The target was a bacterial RNA polymerase sigma factor of the sigma-70 family, possibly a single domain of it: MSERAPQSSSRGDLIPIEQERVVIASLQQGDRASFATLYGWYGELIYRQAILPRLPIPELAEDCLRETFRTALEKIGSFRLENRSIFFWLRRIAVNKAIDTYRRYKRDERLVEAIQQEPGEPMSGTPPQPDRGLEVEDLKRQVGAALESLNARYAKALRLRLLEERGREECAEILGVTVGNFDVILHRATKAFRKVYPP

The starting binder was a 117-residue nanobody, numbered here sequentially along its chain: QVQLQESGGGLVQAGGSLRLSCKASGIFISNLQMTWYRQAPGKERELVALIAIGDTTTTVDSVKGRFTISRDNVQNTVYLEMNNLKPEDTAVYYCNALRVTTGTQYWGQGTQVTVSS

Co-folded model of the target and the binder:
């Protein structure tokens, strides 16, 4: 028999398809213990190959892994095992979540940088330093808390212009104001944000 | 060299019980997923029961409640406890080991189970 020599392969098709079929059927029948088997097969592989390369921030990557498998469990009832391993379905979920998470993380980071550099009340002393030692969870929590503490119109203006990177005219249209009024709202929103999230 | 050796098969009356054993040598089963398959005459081989590295078990519906897979890592042996046996359980039973991280499989030679009416 030309049984191929064992390979230290990063491919996701290492589990015999009939074993996947039985475990997936058990999950679809409500046997939650079989989830541990699925996670044991693919958890590390998904983390290392799908998530970390796209989201190289360990705390976010670990949360992304948990969310990937939570989503998989929610959707397993409609999953149909064809002629490909369930690994590729899991990978698609993980990749999409990792990309979305990374984009949100980078947008929060840019918002803080943009506000610290934008015109407003004079800051005392030196320009803000980009190396503040912020942890990923701290940044996400702090930005979210700051936006939630603002007037809803201010929070929306910052979100549209700085996080979603929409043009001034589009932002004004969405808010139902003139471009000039939008500029005033954005300026005030920026000042309000600095008060609750100082450099 | 890695070997898996099944034992405990034989002839049994319907309603009876058997315990199959699969002794491994040359490899430790504690790091492996272990599976029992069976093949009846004229039929394709089918999965019966699986025990994962963390000892979570999965059994197919046709034997659920009647068969139990277990293992003893000290004896390096996996078991299939078969109760309330039926003529349709007649088959050659095979032990399979899988190293999940590499996909490498090892197979035993099989043991015959015959259930008479």
């Amino acid at each position: 028999m030309s049984e191929r020599a064992p390979q230290s392969s990063s491919r996701g098709d290492l589990i015999p398809i009939e074993q996947e079929r039985v475990v997936i059927a058990s999950l679809q029948q409500g046997d939650r213990a079989s989830f541990a088997t699925l996670y044991g097969w693919y958890g590390e592989l998904i983390y290392r190959q799908a998530i970390l390369p796209r989201l190289p921030i360990p705390e976010l990557a670990e949360d992304c892994l948990r969310e990937t498998f939570r989503t998989a469990l929610e959707k397993i009832g409609s999953f149909r095992l064809e002629n490909r391993s369930i690994f590729f379905w899991l990978r698609r979920i993980a990749v999409n979540k990792a990309i979305d998470t990374y984009r949100r993380y980078k947008r929060d980071e840019r918002l803080v940088e943009a506000i610290q550099q934008e015109p407003g009340e004079p800051m005392s002393g030196t320009p803000p330093q980009p190396d503040r030692g912020l942890e990923v969870e701290d940044l996400k929590r702090q930005v979210g808390a700051a936006l939630e503490s603002l007037n809803a119109r201010y929070a929306k203006a910052l979100r549209l212009r700085l996080l979603e990177e929409r043009g001034r005219e589009e932002c004004a249209e969405i808010l139902g104001v003139t471009v000039g009024n939008f500029d005033v709202i954005l300026h005030r929103a920026t000042k309000a944000f600095r008060k609750v999230y100082p450099p | 060299q890695v070997q898996l050796q099944e034992s405990g098969g034989g002839l049994v009356q319907a309603g009876g019980s058997l315990r199959l054993s699969c002794k491994a040598s040359g490899i430790f089963i504690s790091n492996l997923q272990m599976t029992w398959y069976r093949q009846a005459p004229g039929k394709e081989r089918e999965l019966v029961a699986l025990i994962a590295i963390g000892d979570t078990t999965t059994t197919v519906d046709s034997v659920k409640g009647r068969f139990t897979i277990s293992r003893d890592n000290v004896q390096n042996t996996v078991y299939l406890e078969m109760n309330n046996l039926k003529p349709e359980d007649t088959a050659v039973y095979y032990c399979n080991a899988l190293r999940v991280t590499t996909g490498t499989q090892y197979w035993g030679q099989g043991t015959q189970v015959t259930v008479s009416s």

All structures and effects described here came from computation, not from experiment.

The starting design sat against a mostly helical surface. Binder Gln33 and Thr35 in CDR1 and framework Tyr37 hydrogen-bonded to target Gln19, with Leu47 and Leu50 resting against it. Binder Gln33 also bonded to target Trp41, and binder Tyr37 to target Glu18. From CDR2, Thr56 touched target Ala33 and Thr58 met target Val22 and Val23, while framework Asp61 bonded to target Gln29. From CDR3, Leu98 covered target Pro16, and Val100 lay against target Ile15 and Trp41.

## Variant 1: T56H/T101D

T56H/T101D was predicted to strengthen binding and became the running best. In CDR2, Thr56 had touched target Ala33, whereas the longer histidine reached Ala36. CDR3 residue 101 only grazed target Leu14 before and after. The contacts point toward the histidine, but neither replacement was tested alone.

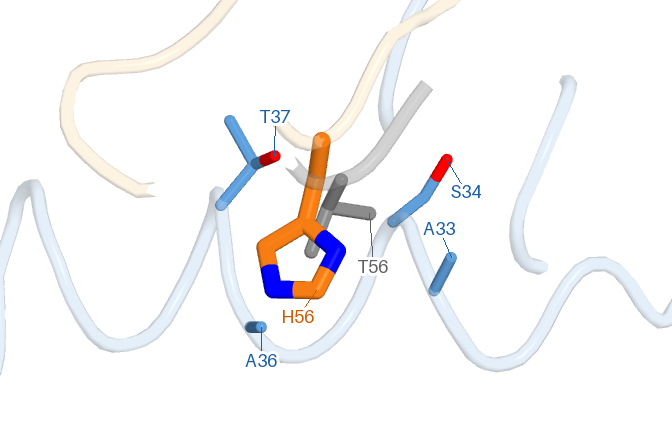
T56H beside target Ala33, Ser34, Ala36 and Thr37, with the old side chain gray, the new one orange and target residues blue. In every panel, a dashed line is a polar contact in that particular model; the discussion ignores those that don't recur across predictions.

## Variant 2: L50Y/L98V

With L50Y/L98V, predicted binding was far weaker, and the nanobody could not be placed reliably. Leu50 in CDR2 had rested on target Gln19, and Leu98 in CDR3 on target Pro16. Tyrosine may have crowded the first site, or valine fallen short of the second.

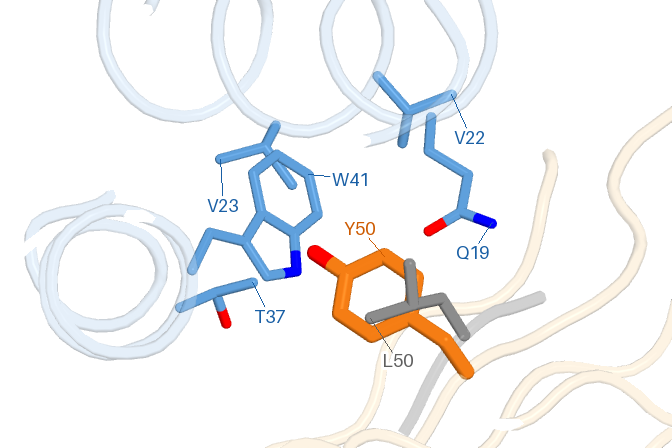
L50Y with target Gln19, Val22, Val23, Thr37 and Trp41.

## Variant 3: H56D/R99K

Predicted affinity fell with H56D/R99K. Binder Asp56 touched target Ala33 instead of Ala36, and CDR3 residue 99 made no lasting contact as either arginine or lysine. A charged carboxylate may be a poor partner for these alanines, though an indirect effect of the lysine remains possible.

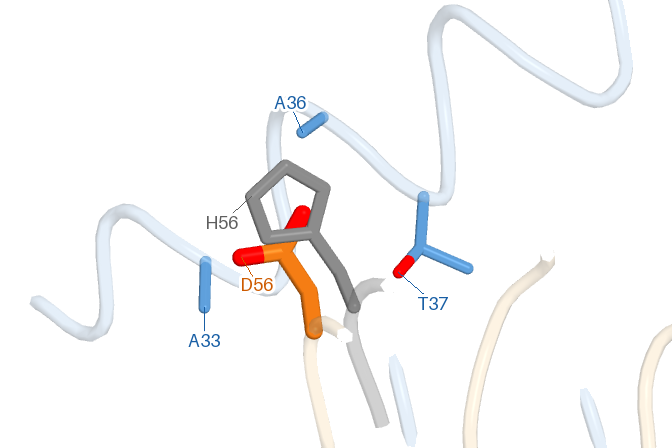
H56D near target Ala33, Ala36 and Thr37.

## Variant 4: L98K

L98K was predicted to weaken binding greatly, leaving no dependable pose. Binder Leu98 had offered a branched, nonpolar surface to the ring of target Pro16. Lysine probably failed to reproduce that fit while bringing a charge to a hydrophobic contact.

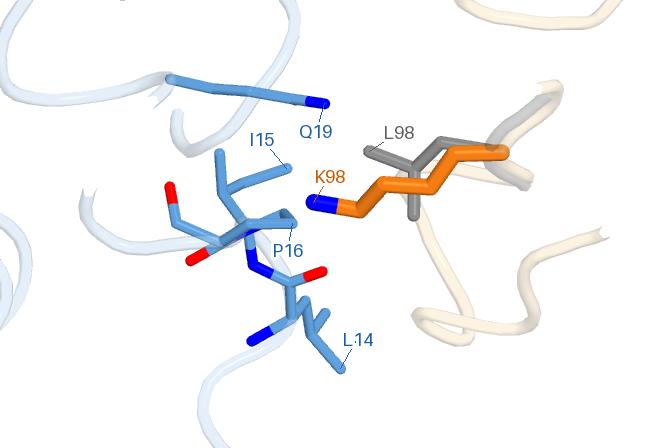
L98K overlaid on the earlier design's pose, with target Leu14, Ile15, Pro16 and Gln19.

## Variant 5: L98I/G103F

The L98I/G103F variant was predicted to bind more weakly, and it adopted a different pose. In CDR3, Leu98 had covered target Pro16 and Gly103 had skimmed target Leu14; both new side chains instead lay against target Ala33 and Ala36. Altered branching or the added ring could have disfavored the original arrangement.

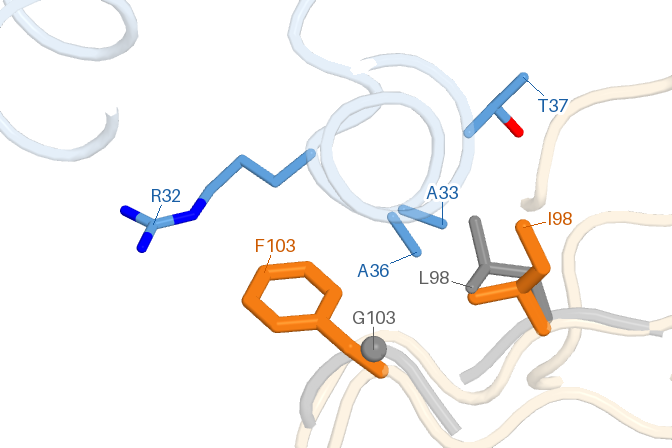
L98I/G103F with target Arg32, Ala33, Ala36 and Thr37, the old binder overlaid on the new pose.

## Variant 6: H56N/V100A

Predicted binding was weaker with H56N/V100A. Binder Asn56 exchanged the histidine's contact with target Ala36 for a hydrogen bond to the backbone of target Ala33. In CDR3, Ala100 only brushed target Leu14, Ile15 and Trp41, where valine had sat firmly against the latter two. The lost hydrophobic packing is a plausible cause, although it was not isolated.

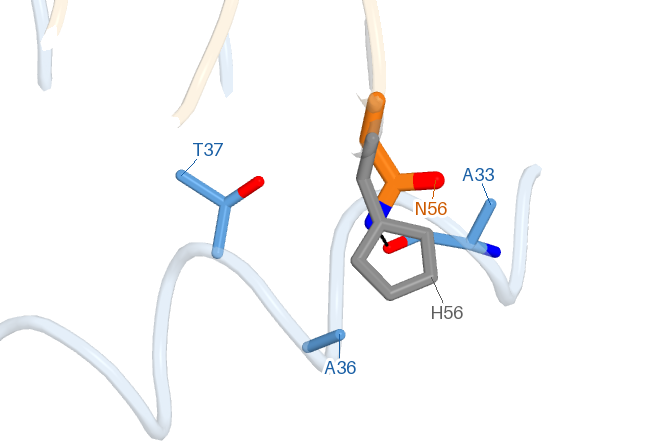
H56N alongside target Ala33, Ala36 and Thr37.

## Variant 7: T58V

T58V was predicted to strengthen binding and joined T56H/T101D in the running best. Binder Thr58 had touched target Val22 and hydrogen-bonded to Ser34; valine kept Val22 and met Ser26. Exchanging a hydroxyl for a methyl probably suited this partly nonpolar patch.

Other contacts adjusted too. Binder Leu50 gained target Val23, Leu98 gained target Ile15, and Asn96 bonded to target Gln19, while binder Tyr37 and Val60 released target Glu18 and Val22, respectively.

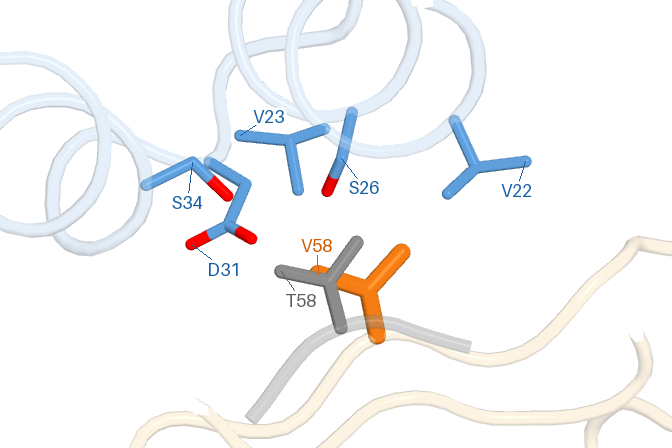
T58V among target Val22, Val23, Ser26, Asp31 and Ser34.

## Variant 8: H56L/T102F

Predicted affinity fell sharply with H56L/T102F, and no reliable complex emerged. In the running best, His56 now lay against target Ala33 and Ser34, hydrogen-bonding to Asp31 and to the side chain and backbone of Ser34. Leucine's side chain cannot make such bonds. CDR3 Thr102 had only grazed target Leu14, but a bulky ring there may also have interfered.

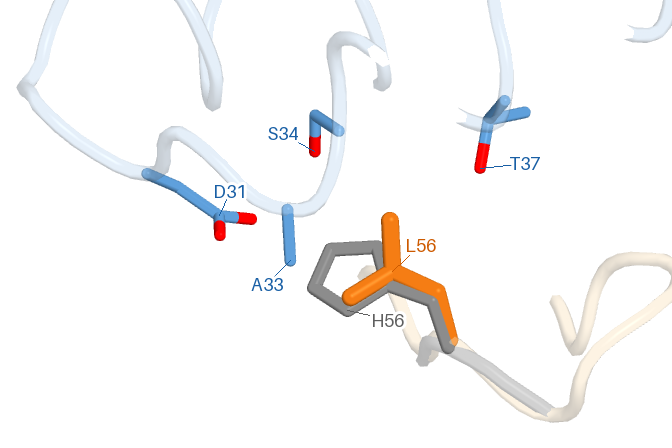
H56L overlaid on the earlier design's pose, with target Asp31, Ala33, Ser34 and Thr37.

## Variant 9: L50F

L50F was predicted to weaken binding. Phenylalanine kept the leucine's contacts with target Gln19 and Val23 and reached Thr37 and Trp41, but the pose shifted. Binder Gln33 lost its packing against target Trp41, Ala52 left target Thr37, and His56 lost its bond to target Asp31. The ring apparently made room for itself at its neighbors' expense.

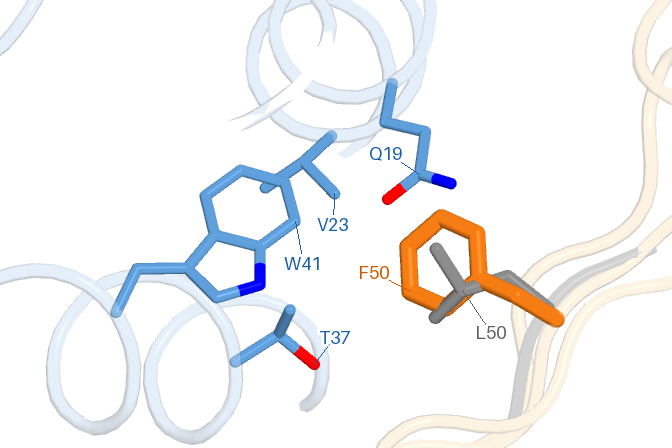
L50F with target Gln19, Val23, Thr37 and Trp41, the old binder overlaid on the new pose.

## Variant 10: H56S/T102G

With H56S/T102G, predicted binding was weaker. The pose moved, and binder Ser56 kept target Ala33 but bonded to Thr37 instead of Asp31 and Ser34. Binder Gly102 skimmed target Gly12 and Asp13 rather than Leu14. Serine may have been too short for the histidine's partners, or glycine may have loosened CDR3.

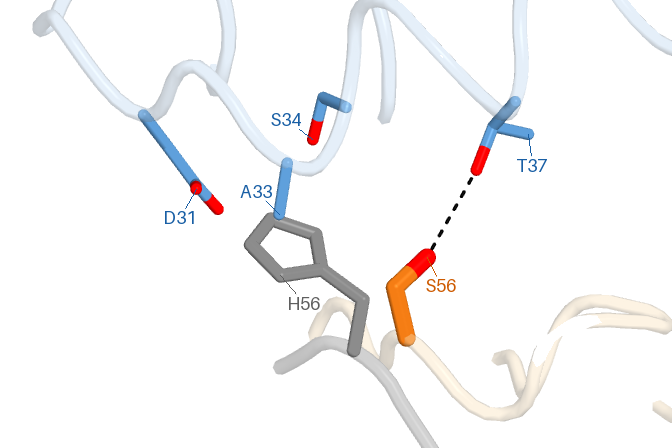
H56S near target Asp31, Ala33, Ser34 and Thr37.

## Variant 11: Q105W

The Q105W variant was predicted to bind far more weakly. Gln105 in CDR3 had touched target Pro16, and tryptophan kept that contact while reaching target Ala5. However, binder Asn96 lost its bond to target Gln19, and Leu98 lost target Ile15. The large indole seems to have disturbed central contacts in return for a peripheral one.

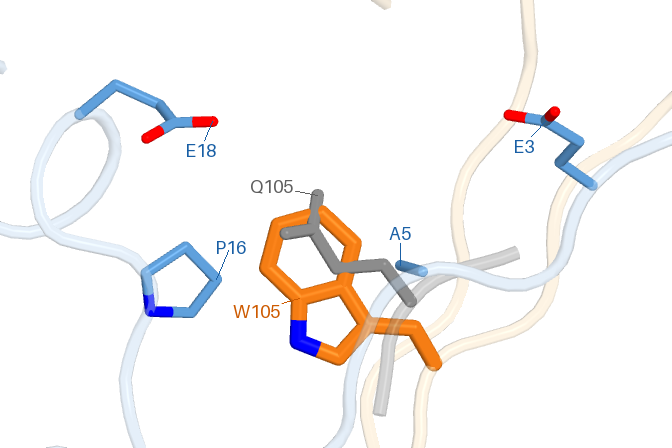
Q105W with target Glu3, Ala5, Pro16 and Glu18.

## Variant 12: G54E/D101G

Predicted affinity rose with G54E/D101G, and both replacements entered the running best. Gly54 in CDR2 had made no lasting contact. In a shifted pose, glutamate lay against target Thr37 and hydrogen-bonded to its side chain and backbone. Binder residue 101 stayed marginal, grazing target Asp13 instead of Leu14. The new bonds offer a likely explanation, but removing the aspartate could also have helped.

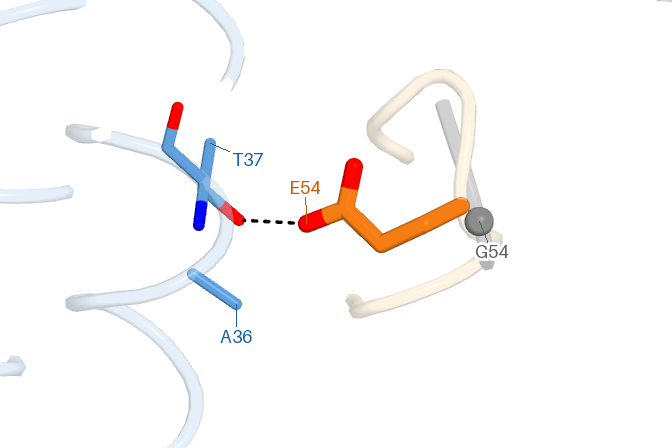
G54E beside target Ala36 and Thr37.

## Variant 13: G103K

G103K was predicted to weaken binding. Binder Gly103 had only skimmed target Gly12, Asp13 and Leu14, whereas lysine lay along Asp13, Leu14 and Ile15 and bonded to the backbone of target Trp41. Binder Leu98 and Val100 both lost target Ile15, suggesting that the long side chain displaced more useful hydrophobic packing.

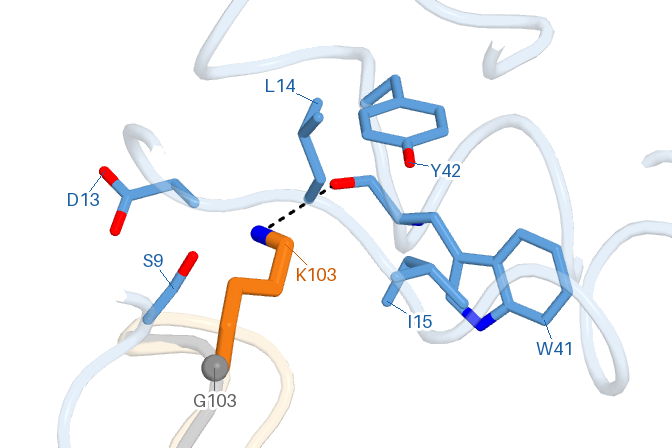
G103K with target Ser9, Asp13, Leu14, Ile15, Trp41 and Tyr42, the old binder overlaid on the new pose.

## Variant 14: V100F/G101D

The V100F/G101D variant was predicted to bind more weakly. Binder Phe100 retained the valine's partners, target Ile15 and Trp41, and added Gly40. The restored Asp101 grazed target Leu14 rather than Asp13. These contacts do not explain the decline, which could have come from either replacement.

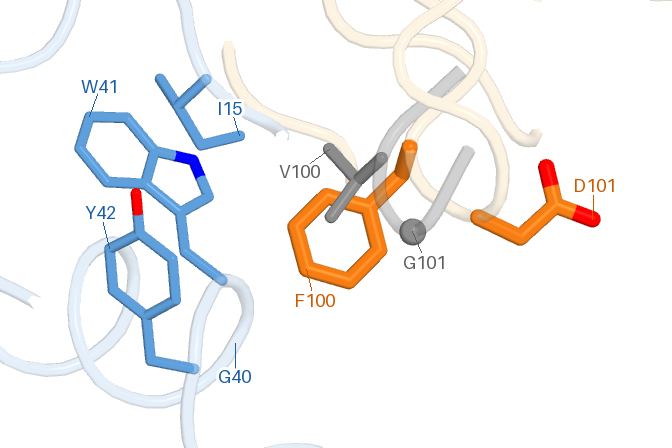
V100F/G101D with target Ile15, Gly40, Trp41 and Tyr42, the old binder overlaid on the new pose.

## Variant 15: I53R/H56N

I53R/H56N left predicted binding about the same, and the running best stood. Ile53 in CDR2 had lacked a steady partner, while arginine bonded to the backbone of target Gly40. Binder Asn56 kept target Ala33 and a bond to Ser34, and bonded to Thr37 in place of Asp31. The rearranged polar contacts brought no evident net gain.

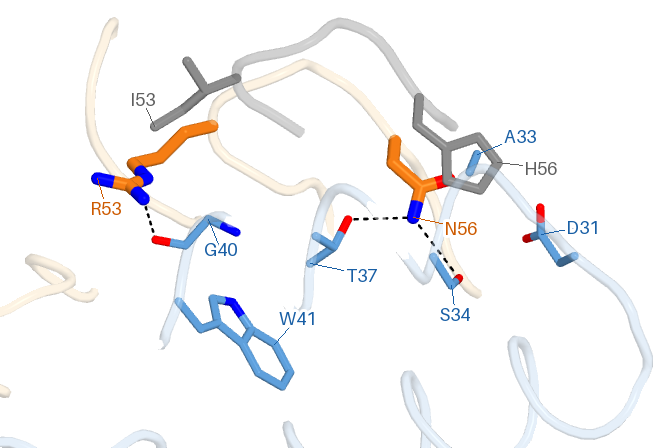
I53R/H56N with target Asp31, Ala33, Ser34, Thr37, Gly40 and Trp41.

## Variant 16: Q33Y/Q105K

Predicted binding was far weaker with Q33Y/Q105K. Binder Tyr33 lay against target Thr37 and Trp41 but lacked the glutamine's hydrogen bonds to Gln19 and Trp41. Binder Lys105 pressed more closely on target Pro16.

The pose shifted, bringing binder Tyr37 and Leu47 onto target Glu18. Meanwhile, binder Leu50 left target Val23, Ala52 left target Thr37, and Glu54 lost its bond to that residue's backbone. Losing the CDR1 bonds probably mattered, though the lysine may have contributed.

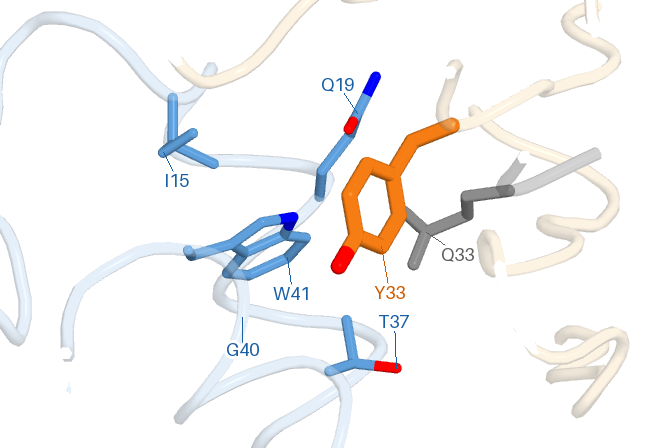
Q33Y among target Ile15, Gln19, Thr37, Gly40 and Trp41.

## Variant 17: Q33V

Q33V was predicted to weaken binding greatly. Valine still touched target Trp41 but could not hydrogen-bond to it or to Gln19. Binder Leu50 gained target Trp41 and Gln105 settled against target Pro16, while Val100 lost target Ile15. This single replacement suggests that nonpolar contact cannot substitute for the glutamine's amide.

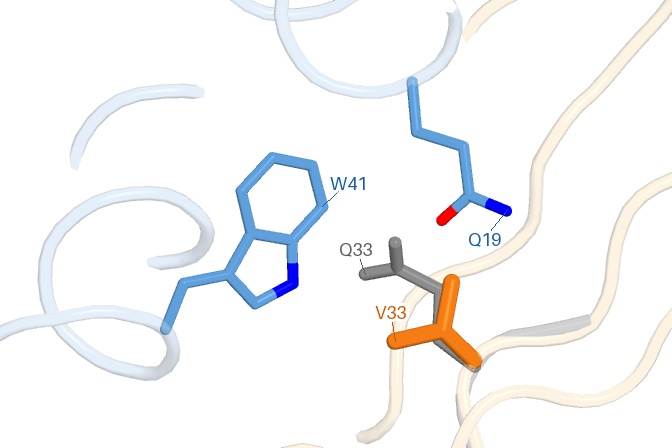
Q33V with target Gln19 and Trp41, the old binder overlaid on the new pose.

## Variant 18: H56N

With H56N alone, predicted affinity was essentially unchanged, and histidine was retained. Binder Asn56 again touched target Ala33 and bonded to Ser34 and Thr37, apparently offsetting the lost bonds to Asp31 and the Ser34 backbone. This implies that I53R had added little. It also points to V100A as the liability in variant 6, although that variant had a different background.

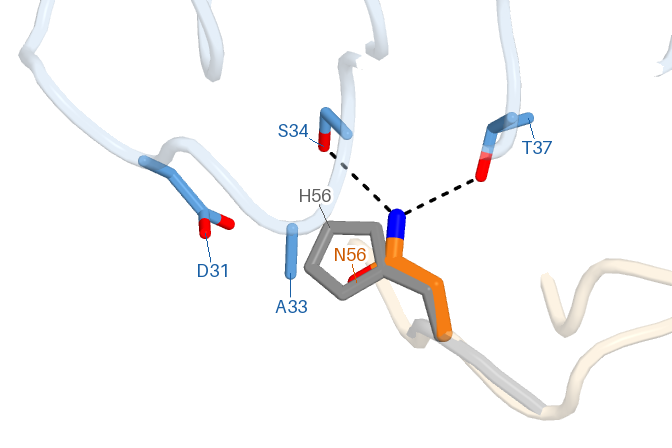
H56N with target Asp31, Ala33, Ser34 and Thr37, the old binder overlaid on the new pose.

## The final design

The best design overall was variant 12, carrying G54E/T56H/T58V/T101G relative to the start: QVQLQESGGGLVQAGGSLRLSCKASGIFISNLQMTWYRQAPGKERELVALIAIEDHTVTVDSVKGRFTISRDNVQNTVYLEMNNLKPEDTAVYYCNALRVGTGTQYWGQGTQVTVSS

It was predicted to bind far more tightly than the starting nanobody, and its interface was modelled with confidence.

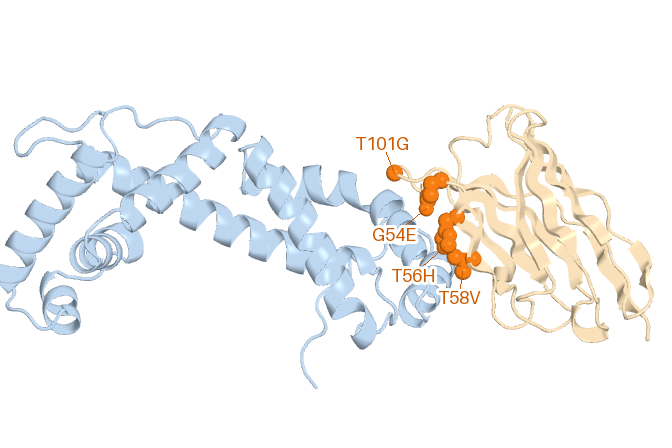
The whole final complex, with the target pale blue, the binder pale orange and side chains that differ from the start as orange spheres.

## What the target wants

The predictions favor a polar center around target Gln19, hydrogen-bonded by binder Gln33, Thr35, Tyr37 and Asn96. Glutamine at binder position 33, which also bonds to target Trp41, appears especially important.

Around that center, they favor aliphatic side chains of moderate size: binder Leu47 and Leu50 against target Gln19, Val22 and Val23; Val58 against target Val22 and Ser26; and Leu98 and Val100 against target Ile15, Pro16 and Trp41.

Along target Asp31 to Thr37, they favor hydrogen-bonding side chains from CDR2. Histidine or asparagine suited binder position 56, and glutamate at 54, introduced together with Gly101, engaged target Thr37.

The predictions argue against aromatic bulk at binder positions 50 and 105, lysine at 98 or 103, and losing the amide at 33. Larger side chains often reached more of the target yet lowered predicted affinity, so a new contact is best judged by whether the central ones survive it.